# Designing a minibinder for a CesD/SycD/LcrH family chaperone

The binder covers a mostly helical surface on its target, a CesD/SycD/LcrH family type III secretion system chaperone from the PVC group. Aliphatic side chains and phenylalanines form a hydrophobic patch, bordered by polar and charged residues. The 67-residue minibinder lays two helices across it.

Target sequence: MEVNKEMIEAAAKKIAGDMTTVRELKGITDAEMEAVYSLGFNFYQTGNIENAEKVFKFLVLFDHFNPKYWIGMGAVLQVKKQYQGAITAYAYASFLDIKDPKPQYHAAECYLALGDRANASSALAALERFAPENTERGREYRAKAAELKALVDGDK

Starting binder: MRMSLKIFRKAIKVLILILKALKEAGNEEDVEDLEELIREVIKEVRKHDDDDEEYEEFEERLEEALQ

Backbone model:
């Protein structure tokens, strides 16, 4: 799936309208936005998926160029088994931060859940190409990706 | 796991600010969705906090933002 900034802006605009983030217009700080993110994460962790989705919807409205918020949206959609929507959110997150392995890994999980082994393999290959080898997060997800690749390539 | 009540109270304040901005922009459908969310968050967080006075203030701020 080919992604660019215009697609991300269009998706946010369909959710919420204006291309300019409301955060910039109102002067809301990073710390304040982190509080809202923590709320959404808490709803997600406690299984209140409907409210988690609403929080992440308003987070992407407010700052649609923050990859962490698109990862949150993807995670909620994945739990709801809305795999194509989750893949799209993870693709936006990967575009915004190509070196973060997390969205590629979870996109591969979603592709595998859809039975799409070719695209699952492509997502894992992108992870291996771009994930930093010199960070703990990159090494962790490279190991997880290797395990998932065995499932994609095998009949397990 | 226990979450910090201070963080969630701050989240309520921020959500009310976002609601006010959406209302000024004329985004009524999103205002209704956000109002519902804010009321649910107040209800859930209030269960775990002894300070009822602050939540009455949140509800007053919400009503003011909806005017």
């Amino acid at each position: 799936m080919e992604v660019n900034k215009e697609m991300i802006e269009a998706a946010a605009k369909k959710i919420a309208g204006d291309m300019t983030t409301v955060r910039e217009l109102k002067g809301i700080t990073d710390a304040e936005m982190e509080a809202v993110y923590s709320l959404g994460f808490n709803f997600y962790q406690t299984g209140n998926i409907e409210n988690a989705e609403k929080v992440f919807k308003f987070l992407v409205l407010f700052d649609h160029f923050n990859p962490k918020y698109w990862i949150g949206m993807g995670a909620v959609l994945q739990v709801k088994k809305q795999y194509q929507g989750a893949i799209t959110a993870y693709a936006y997150a990967s575009f915004l931060d190509i070196k973060d392995p997390k969205p590629q890994y979870h996109a591969a999980e979603c592709y595998l859940a859809l039975g799409d082994r070719a695209n699952a393999s492509s997502a894992l290959a992108a992870l291996e190409r771009f994930a930093p080898e010199n960070t703990e997060r990159g090494r962790e997800y490279r190991a997880k990706a290797a395990e998932l690749k065995a499932l994609v390539d095998g009949d397990k | 796991m226990r979450m910090s009540l201070k963080i969630f109270r701050k989240a309520i304040k921020v959500l009310i600010l976002i609601l006010k901005a959406l209302k000024e922009a004329g985004n009524e459908e999103d205002v209704e969705d956000l109002e519902e969310l804010i009321r649910e968050v107040i209800k859930e967080v209030r269960k775990h906090d002894d300070d009822d006075e602050e939540y009455e203030e949140f509800e007053e701020r919400l009503e003011e933002a909806l005017q």

All structures here are predicted, and the verdicts on binding are computed from them, not measured. Each mutant is made from and compared with the working design, the best so far, which stays in place unless a replacement is stated. Mutated positions are always the binder's.

## Mutant 1

What happens with L to W at both positions 22 and 37?

Prediction: The pair is predicted to destabilize the complex greatly. In the starting design, L22 rests on target F58 and L61, and L37 on target N51, K54, V55 and F58. The mutant has no reliable pose, perhaps because these sites cannot hold both bulky indole rings.

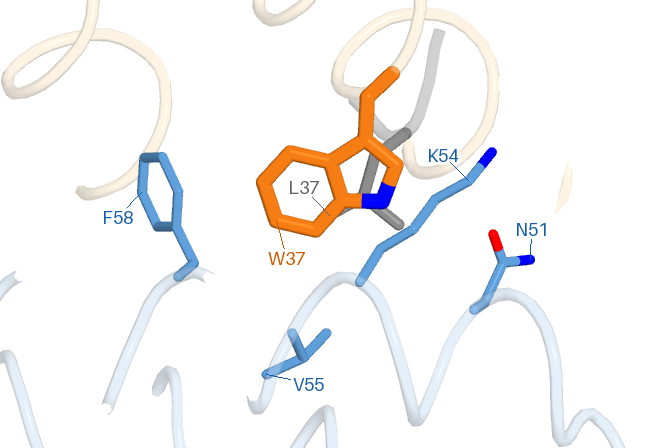
L to W at 37 beside target N51, K54, V55 and F58, with the old side chain gray, the new one orange and target residues blue. Only one of the repeated predictions is pictured each time, with dashes for its possible hydrogen bonds; the description keeps to bonds found in a majority of the models.

## Mutant 2

How does the binder fare with V to N at position 14, E to W at 24 and L to F at 34?

Prediction: It is a far poorer predicted binder and cannot be placed confidently. V14 ordinarily touches target E32 and V36, E24 pairs with target K26, and L34 meets target F58. Added polarity, a lost charge or extra bulk could each be responsible.

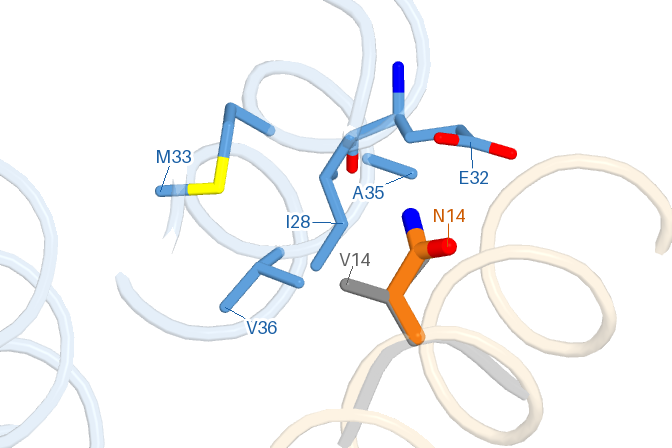
V to N at 14, overlaid on the earlier pose, near target E32 and V36.

## Mutant 3

What follows from F to D at position 8, D to Y at 33 and L to V at 37?

Prediction: Predicted affinity is much lower, and the pose is uncertain. The mutations put a charge where F8 covers target L39, remove D33's salt bridge to target K57, and shorten the well-packed L37. Any of these might loosen the interface.

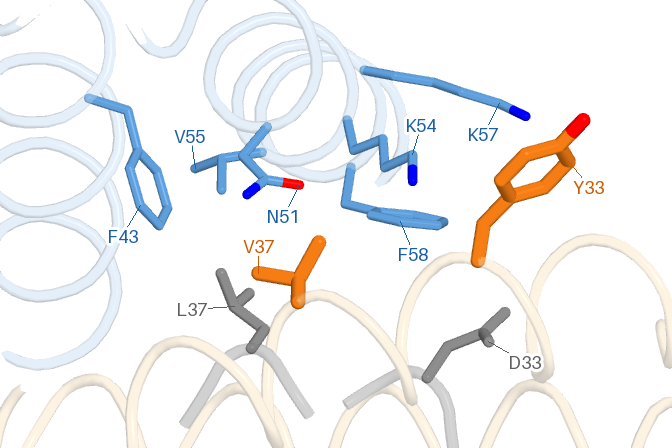
L to V at 37 and D to Y at 33, near target V55, K57 and F58.

## Mutant 4

What do I to L at position 7 and I to M at 18 do?

Prediction: They are predicted to stabilize the complex greatly, and this becomes the working design. I18 touches only target F62, whereas the longer, flexible M18 also reaches target M33 and V36. L7 keeps target A35 and adds S38. Fuller hydrophobic packing is a plausible cause, though neither mutation is tested alone.

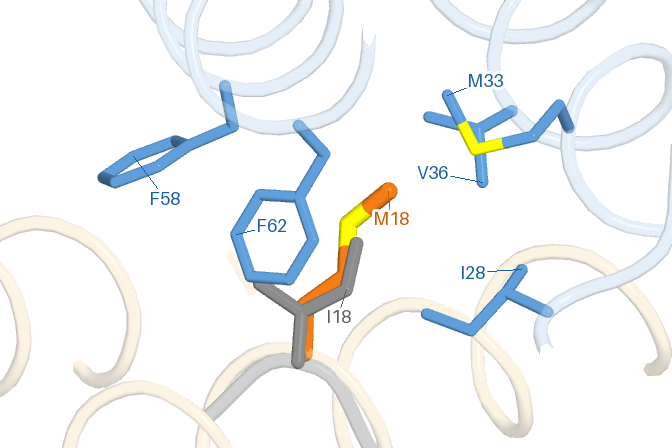
I to M at 18, among target M33, V36 and F62.

## Mutant 5

What is the effect of R to K at position 2 and A to M at 11?

Prediction: The combination is predicted to be very harmful. K2 gives up only a faint contact with target N42. M11 touches target A35 and L39 as alanine does, but binder M3 and F8 lose L39, and L7 loses target S38. The larger side chain may push its neighbours away.

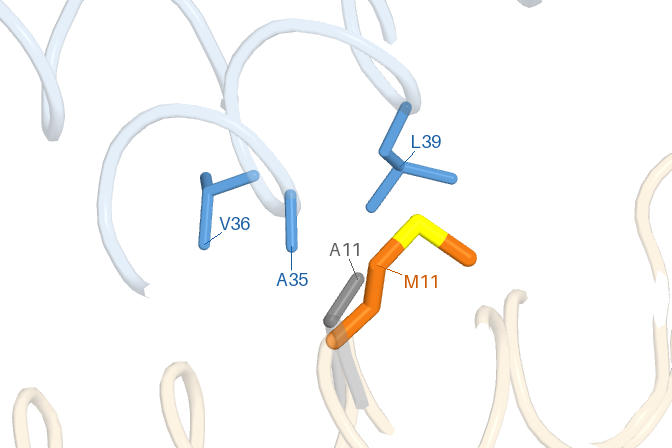
A to M at 11, beside target A35 and L39.

## Mutant 6

How do R to L at position 2 and L to A at 7 compare?

Prediction: They are predicted to be neutral. Position 2 still only grazes target N42, while A7 loses leucine's contacts with target A35 and S38. That packing therefore seems dispensable.

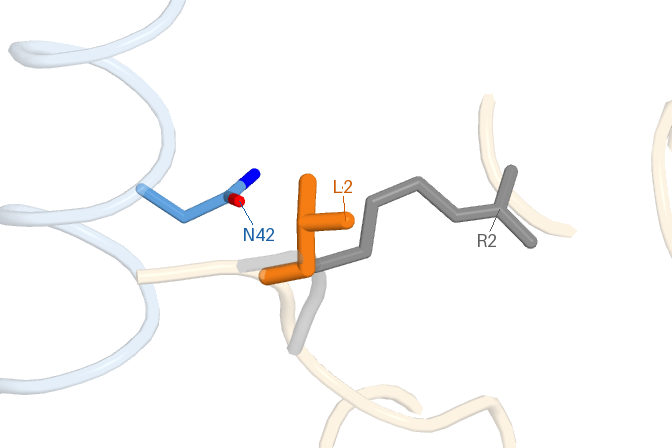
R to L at 2, near target N42.

## Mutant 7

What about R to H at position 2, N to A at 27 and V to A at 41?

Prediction: Predicted affinity is about the same. H2 brushes target N42 like arginine, and position 27 has no lasting contact either way. A41 loses valine's packing on target L39 and hardly reaches F43, so this site appears forgiving.

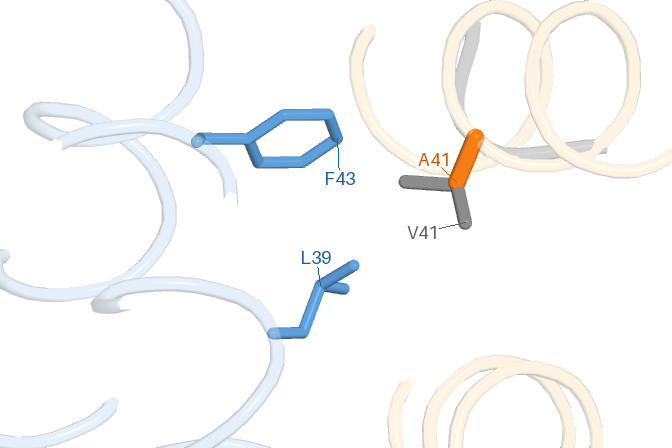
V to A at 41, near target L39 and F43.

## Mutant 8

What comes of K to L at position 10 and M to F at 18?

Prediction: The pair is predicted to be harmless. L10 keeps target A35 but loses E32. F18 retains methionine's partners and adds target I28 and F58. An aromatic ring apparently fits this hydrophobic hollow, although the wider contact brings no net gain.

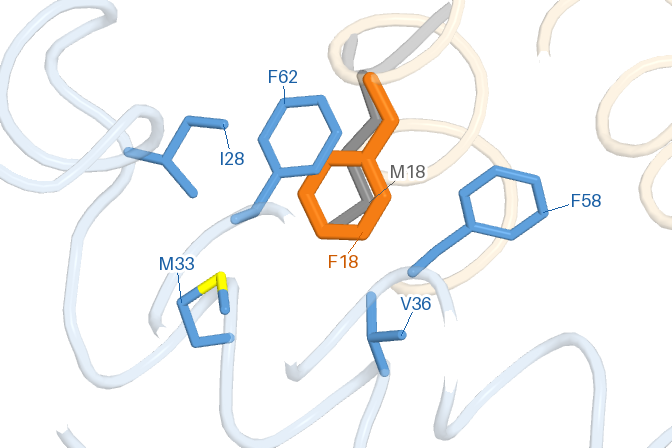
M to F at 18, among target I28, M33, V36, F58 and F62.

## Mutant 9

How does the binder take F to W at position 8, A to V at 11 and E to H at 24?

Prediction: It is a poorer predicted binder. W8 and V11 add bulk without finding new partners, still meeting target L39, while H24 loses the salt bridge to target K26. Crowding, the missing charge or both may explain the decline.

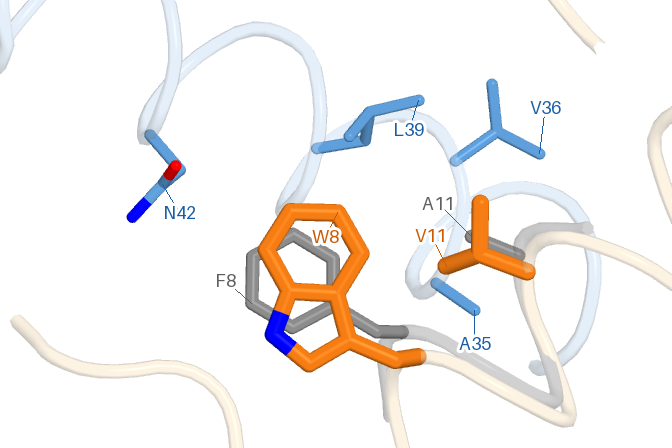
A to V at 11 and F to W at 8, near target A35 and L39.

## Mutant 10

What results from V to T at position 14, D to E at 33 and D to S at 49?

Prediction: Predicted affinity is higher, and this mutant becomes the working design. The longer E33 keeps the salt bridge to target K57 and packing on F58, and adds K54, which may help. T14, shaped like valine, retains target E32 and V36. Position 49 stays off the interface, and binder L7 loses its packing. No mutation can be credited individually.

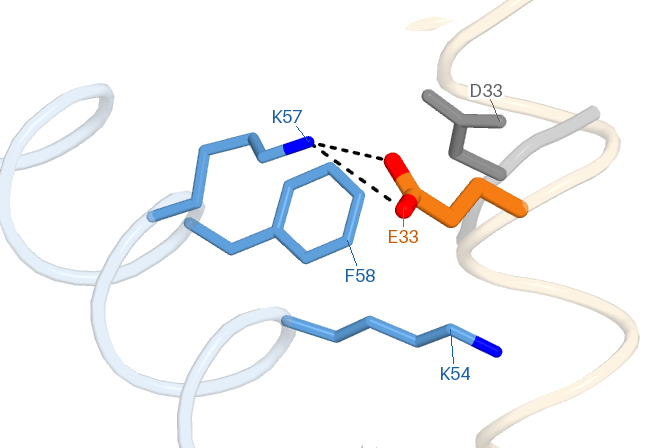
D to E at 33, beside target K54, K57 and F58.

## Mutant 11

What happens with M to R at position 1, M to F at 3 and K to N at 10?

Prediction: The set is predicted to be neutral. R1 and F3 make no lasting contact, giving up M3's hold on target S38, L39 and N42, and N10 only skims target A35. Binder L7 and F8 pick up M3's partners, possibly compensating.

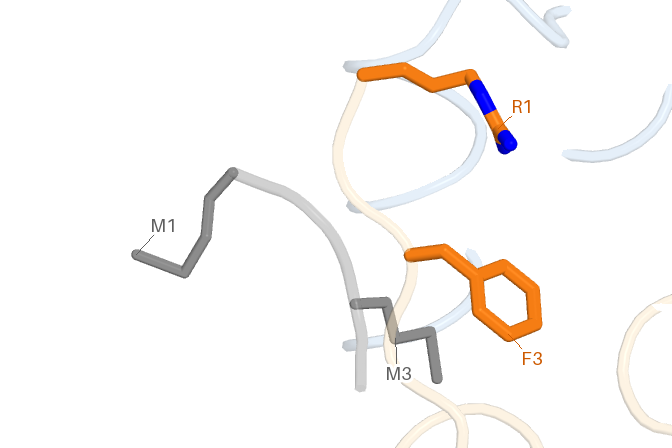
M to F at 3 and M to R at 1, with the old binder overlaid on the new pose and no target residue near enough to draw.

## Mutant 12

How do M to N at position 1, L to R at 17 and E to Y at 33 fare?

Prediction: Predicted affinity hardly changes. N1 has no stable partner. Y33 packs against target K54, K57 and F58 but loses the salt bridge. Where L17 scarcely reaches the target, R17 forms a salt bridge with target E32 and a hydrogen bond to K26's backbone, perhaps offsetting that loss.

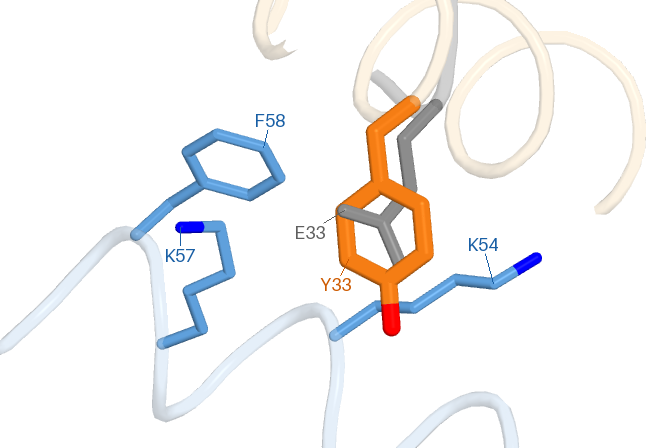
E to Y at 33, beside target K54, K57 and F58.

## Mutant 13

What do M to Y at position 18 and E to P at 33 do?

Prediction: They are predicted to be deleterious. Y18 reaches the same residues as the tolerated F18, though its hydroxyl may be costly to bury. P33 loses the salt bridge to target K57 and may distort the second helix. Binder L22 also loses target F58.

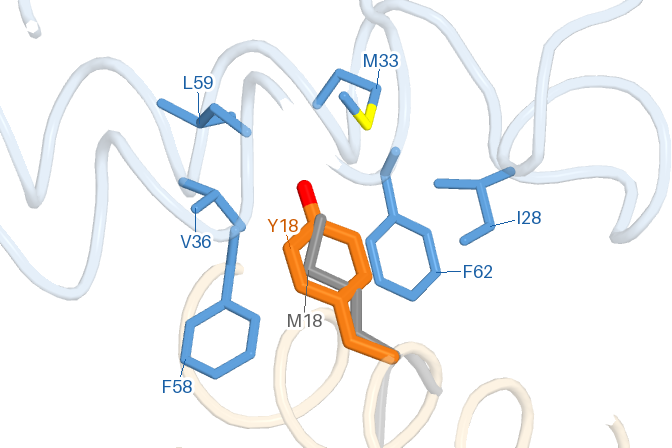
M to Y at 18, among target I28, M33, V36, F58 and F62.

## Mutant 14

What follows from M to P at position 18, L to D at 34 and E to L at 40?

Prediction: This is a far poorer predicted binder, with no dependable pose. Proline replaces a well-packed methionine within a helix, aspartate puts a charge where leucine meets target F58, and L40 cannot keep glutamate's hydrogen bond to target N51. All are plausible liabilities.

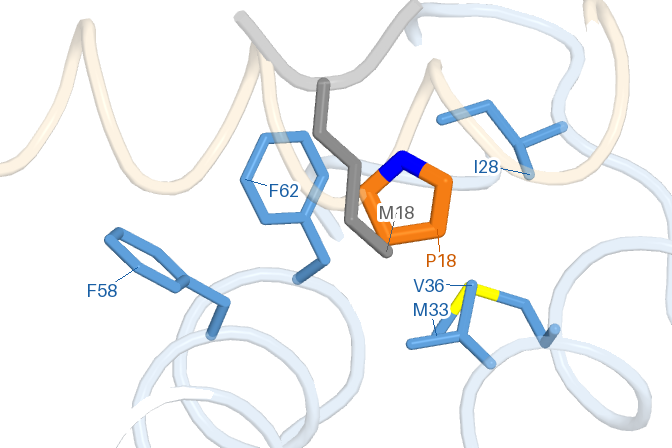
M to P at 18, overlaid on the earlier pose, near target M33, V36 and F62.

## Mutant 15

What is the effect of M to V at position 3, A to E at 21 and D to I at 30?

Prediction: The mutations are predicted to destabilize the complex severely. V3 loses most of methionine's packing, while I30 keeps target F58 and adds A16. E21 holds a charge against target F62 and loses alanine's contact with K26, whose salt bridge to binder E24 also disappears. That disruption may outweigh the added packing.

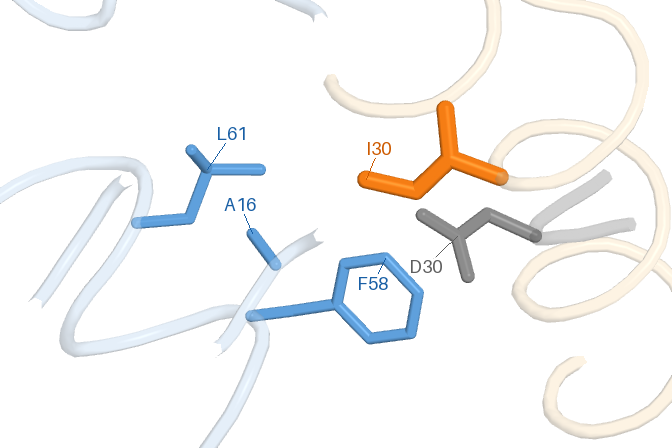
D to I at 30, near target A16, F58 and L61.

## Mutant 16

What about M to L at position 3, A to W at 11 and M to F at 18?

Prediction: Predicted affinity is far lower. L3 only grazes target N42, and F18 packs as it does in mutant 8. W11 gains hydrogen bonds to target S38 and the A35 backbone, yet binder F8 loses target L39. Bulk at 11 is again suspect, despite the extra contacts.

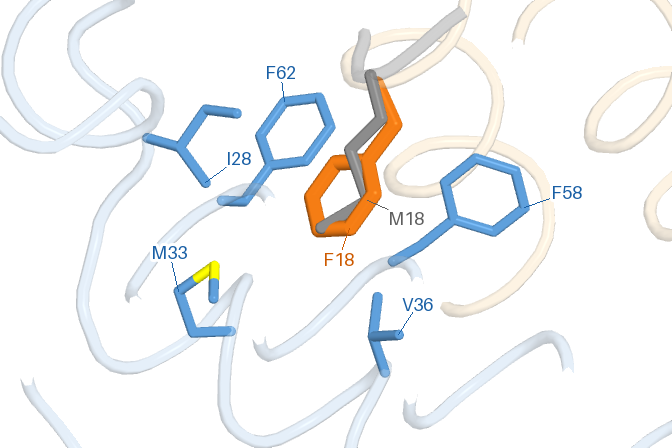
M to F at 18, among target I28, M33, V36, F58 and F62.

## Mutant 17

How do M to N at position 1 and R to H at 2 compare?

Prediction: They are predicted to be harmless. Both positions touch the area around target N42 only lightly, before and after, which probably explains their tolerance.

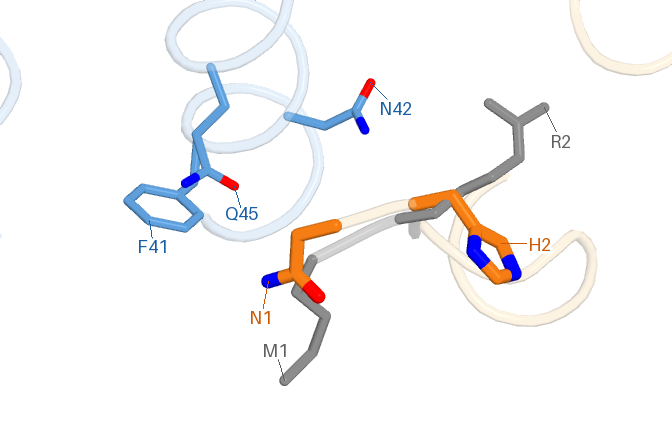
M to N at 1 and R to H at 2, near target F41, N42 and Q45.

## Mutant 18

What comes of T to K at position 14 and L to Q at 37?

Prediction: The pair is predicted to be highly deleterious, and no convincing pose emerges. T14 ordinarily sits against target E32 and V36, and L37 against target F43, N51 and V55. Long polar side chains probably suit these partly hydrophobic sites badly.

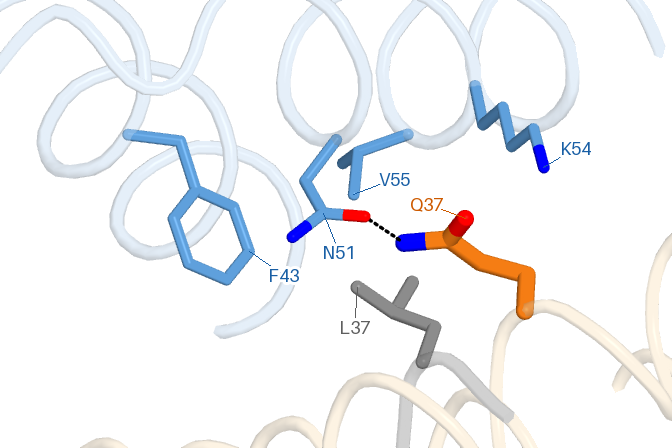
L to Q at 37, near target F43, N51, K54 and V55.

## Mutant 19

What happens with L to Y at position 17 and M to L at 18?

Prediction: The result is a poorer predicted binder. Y17 gains packing on target K26 and I28 and a hydrogen bond to K26's backbone. L18 keeps target F62 and adds I28 but misses M33 and V36, suggesting that its shorter reach underfills the hollow.

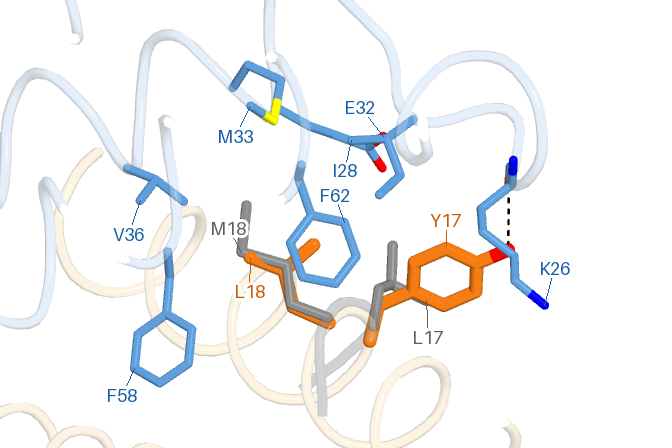
M to L at 18 and L to Y at 17, near target K26, I28, M33, V36 and F62.

## What the target wants

The best design is mutant 10, a far better predicted binder than the start, with a confidently modelled interface. It carries L7, T14, M18, E33 and S49.

Final binder: MRMSLKLFRKAIKTLILMLKALKEAGNEEDVEELEELIREVIKEVRKHSDDDEEYEEFEERLEEALQ

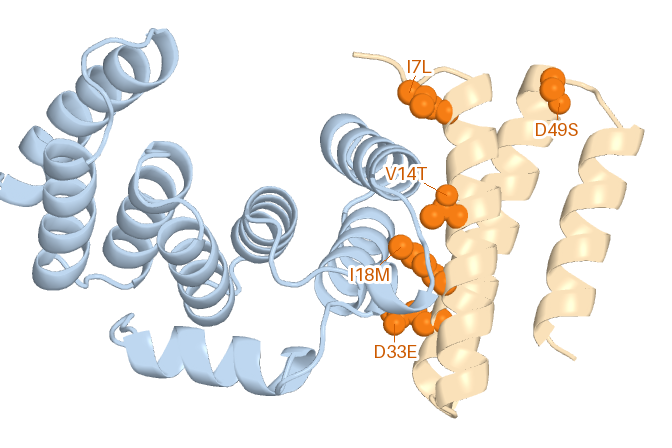
The final complex, with the target pale blue, the binder pale orange and side chains that differ from the start as orange spheres.

The predictions favor a hydrophobic core, although every mutant combines changes, so each preference is an inference. Binder position 18 suits methionine or phenylalanine, which span target M33, V36 and F62. Leucines at 22 and 34 cover target F58, L37 meets target F43 and V55, and F8 covers target L39. Small side chains suit the nearby sites: alanine at 11 and 21, and threonine or valine at 14.

Around that core, the predictions favor acidic residues facing the target's lysines, with binder E24 on K26, E33 on K57 and E36 on K54. Binder positions 1, 2, 7, 10 and 41 appear tolerant.

The predictions disfavor bulk at 11, proline in the helices, new charges against hydrophobic residues, and replacing L37. Extra contacts alone do not ensure higher predicted affinity, especially when established ones are lost.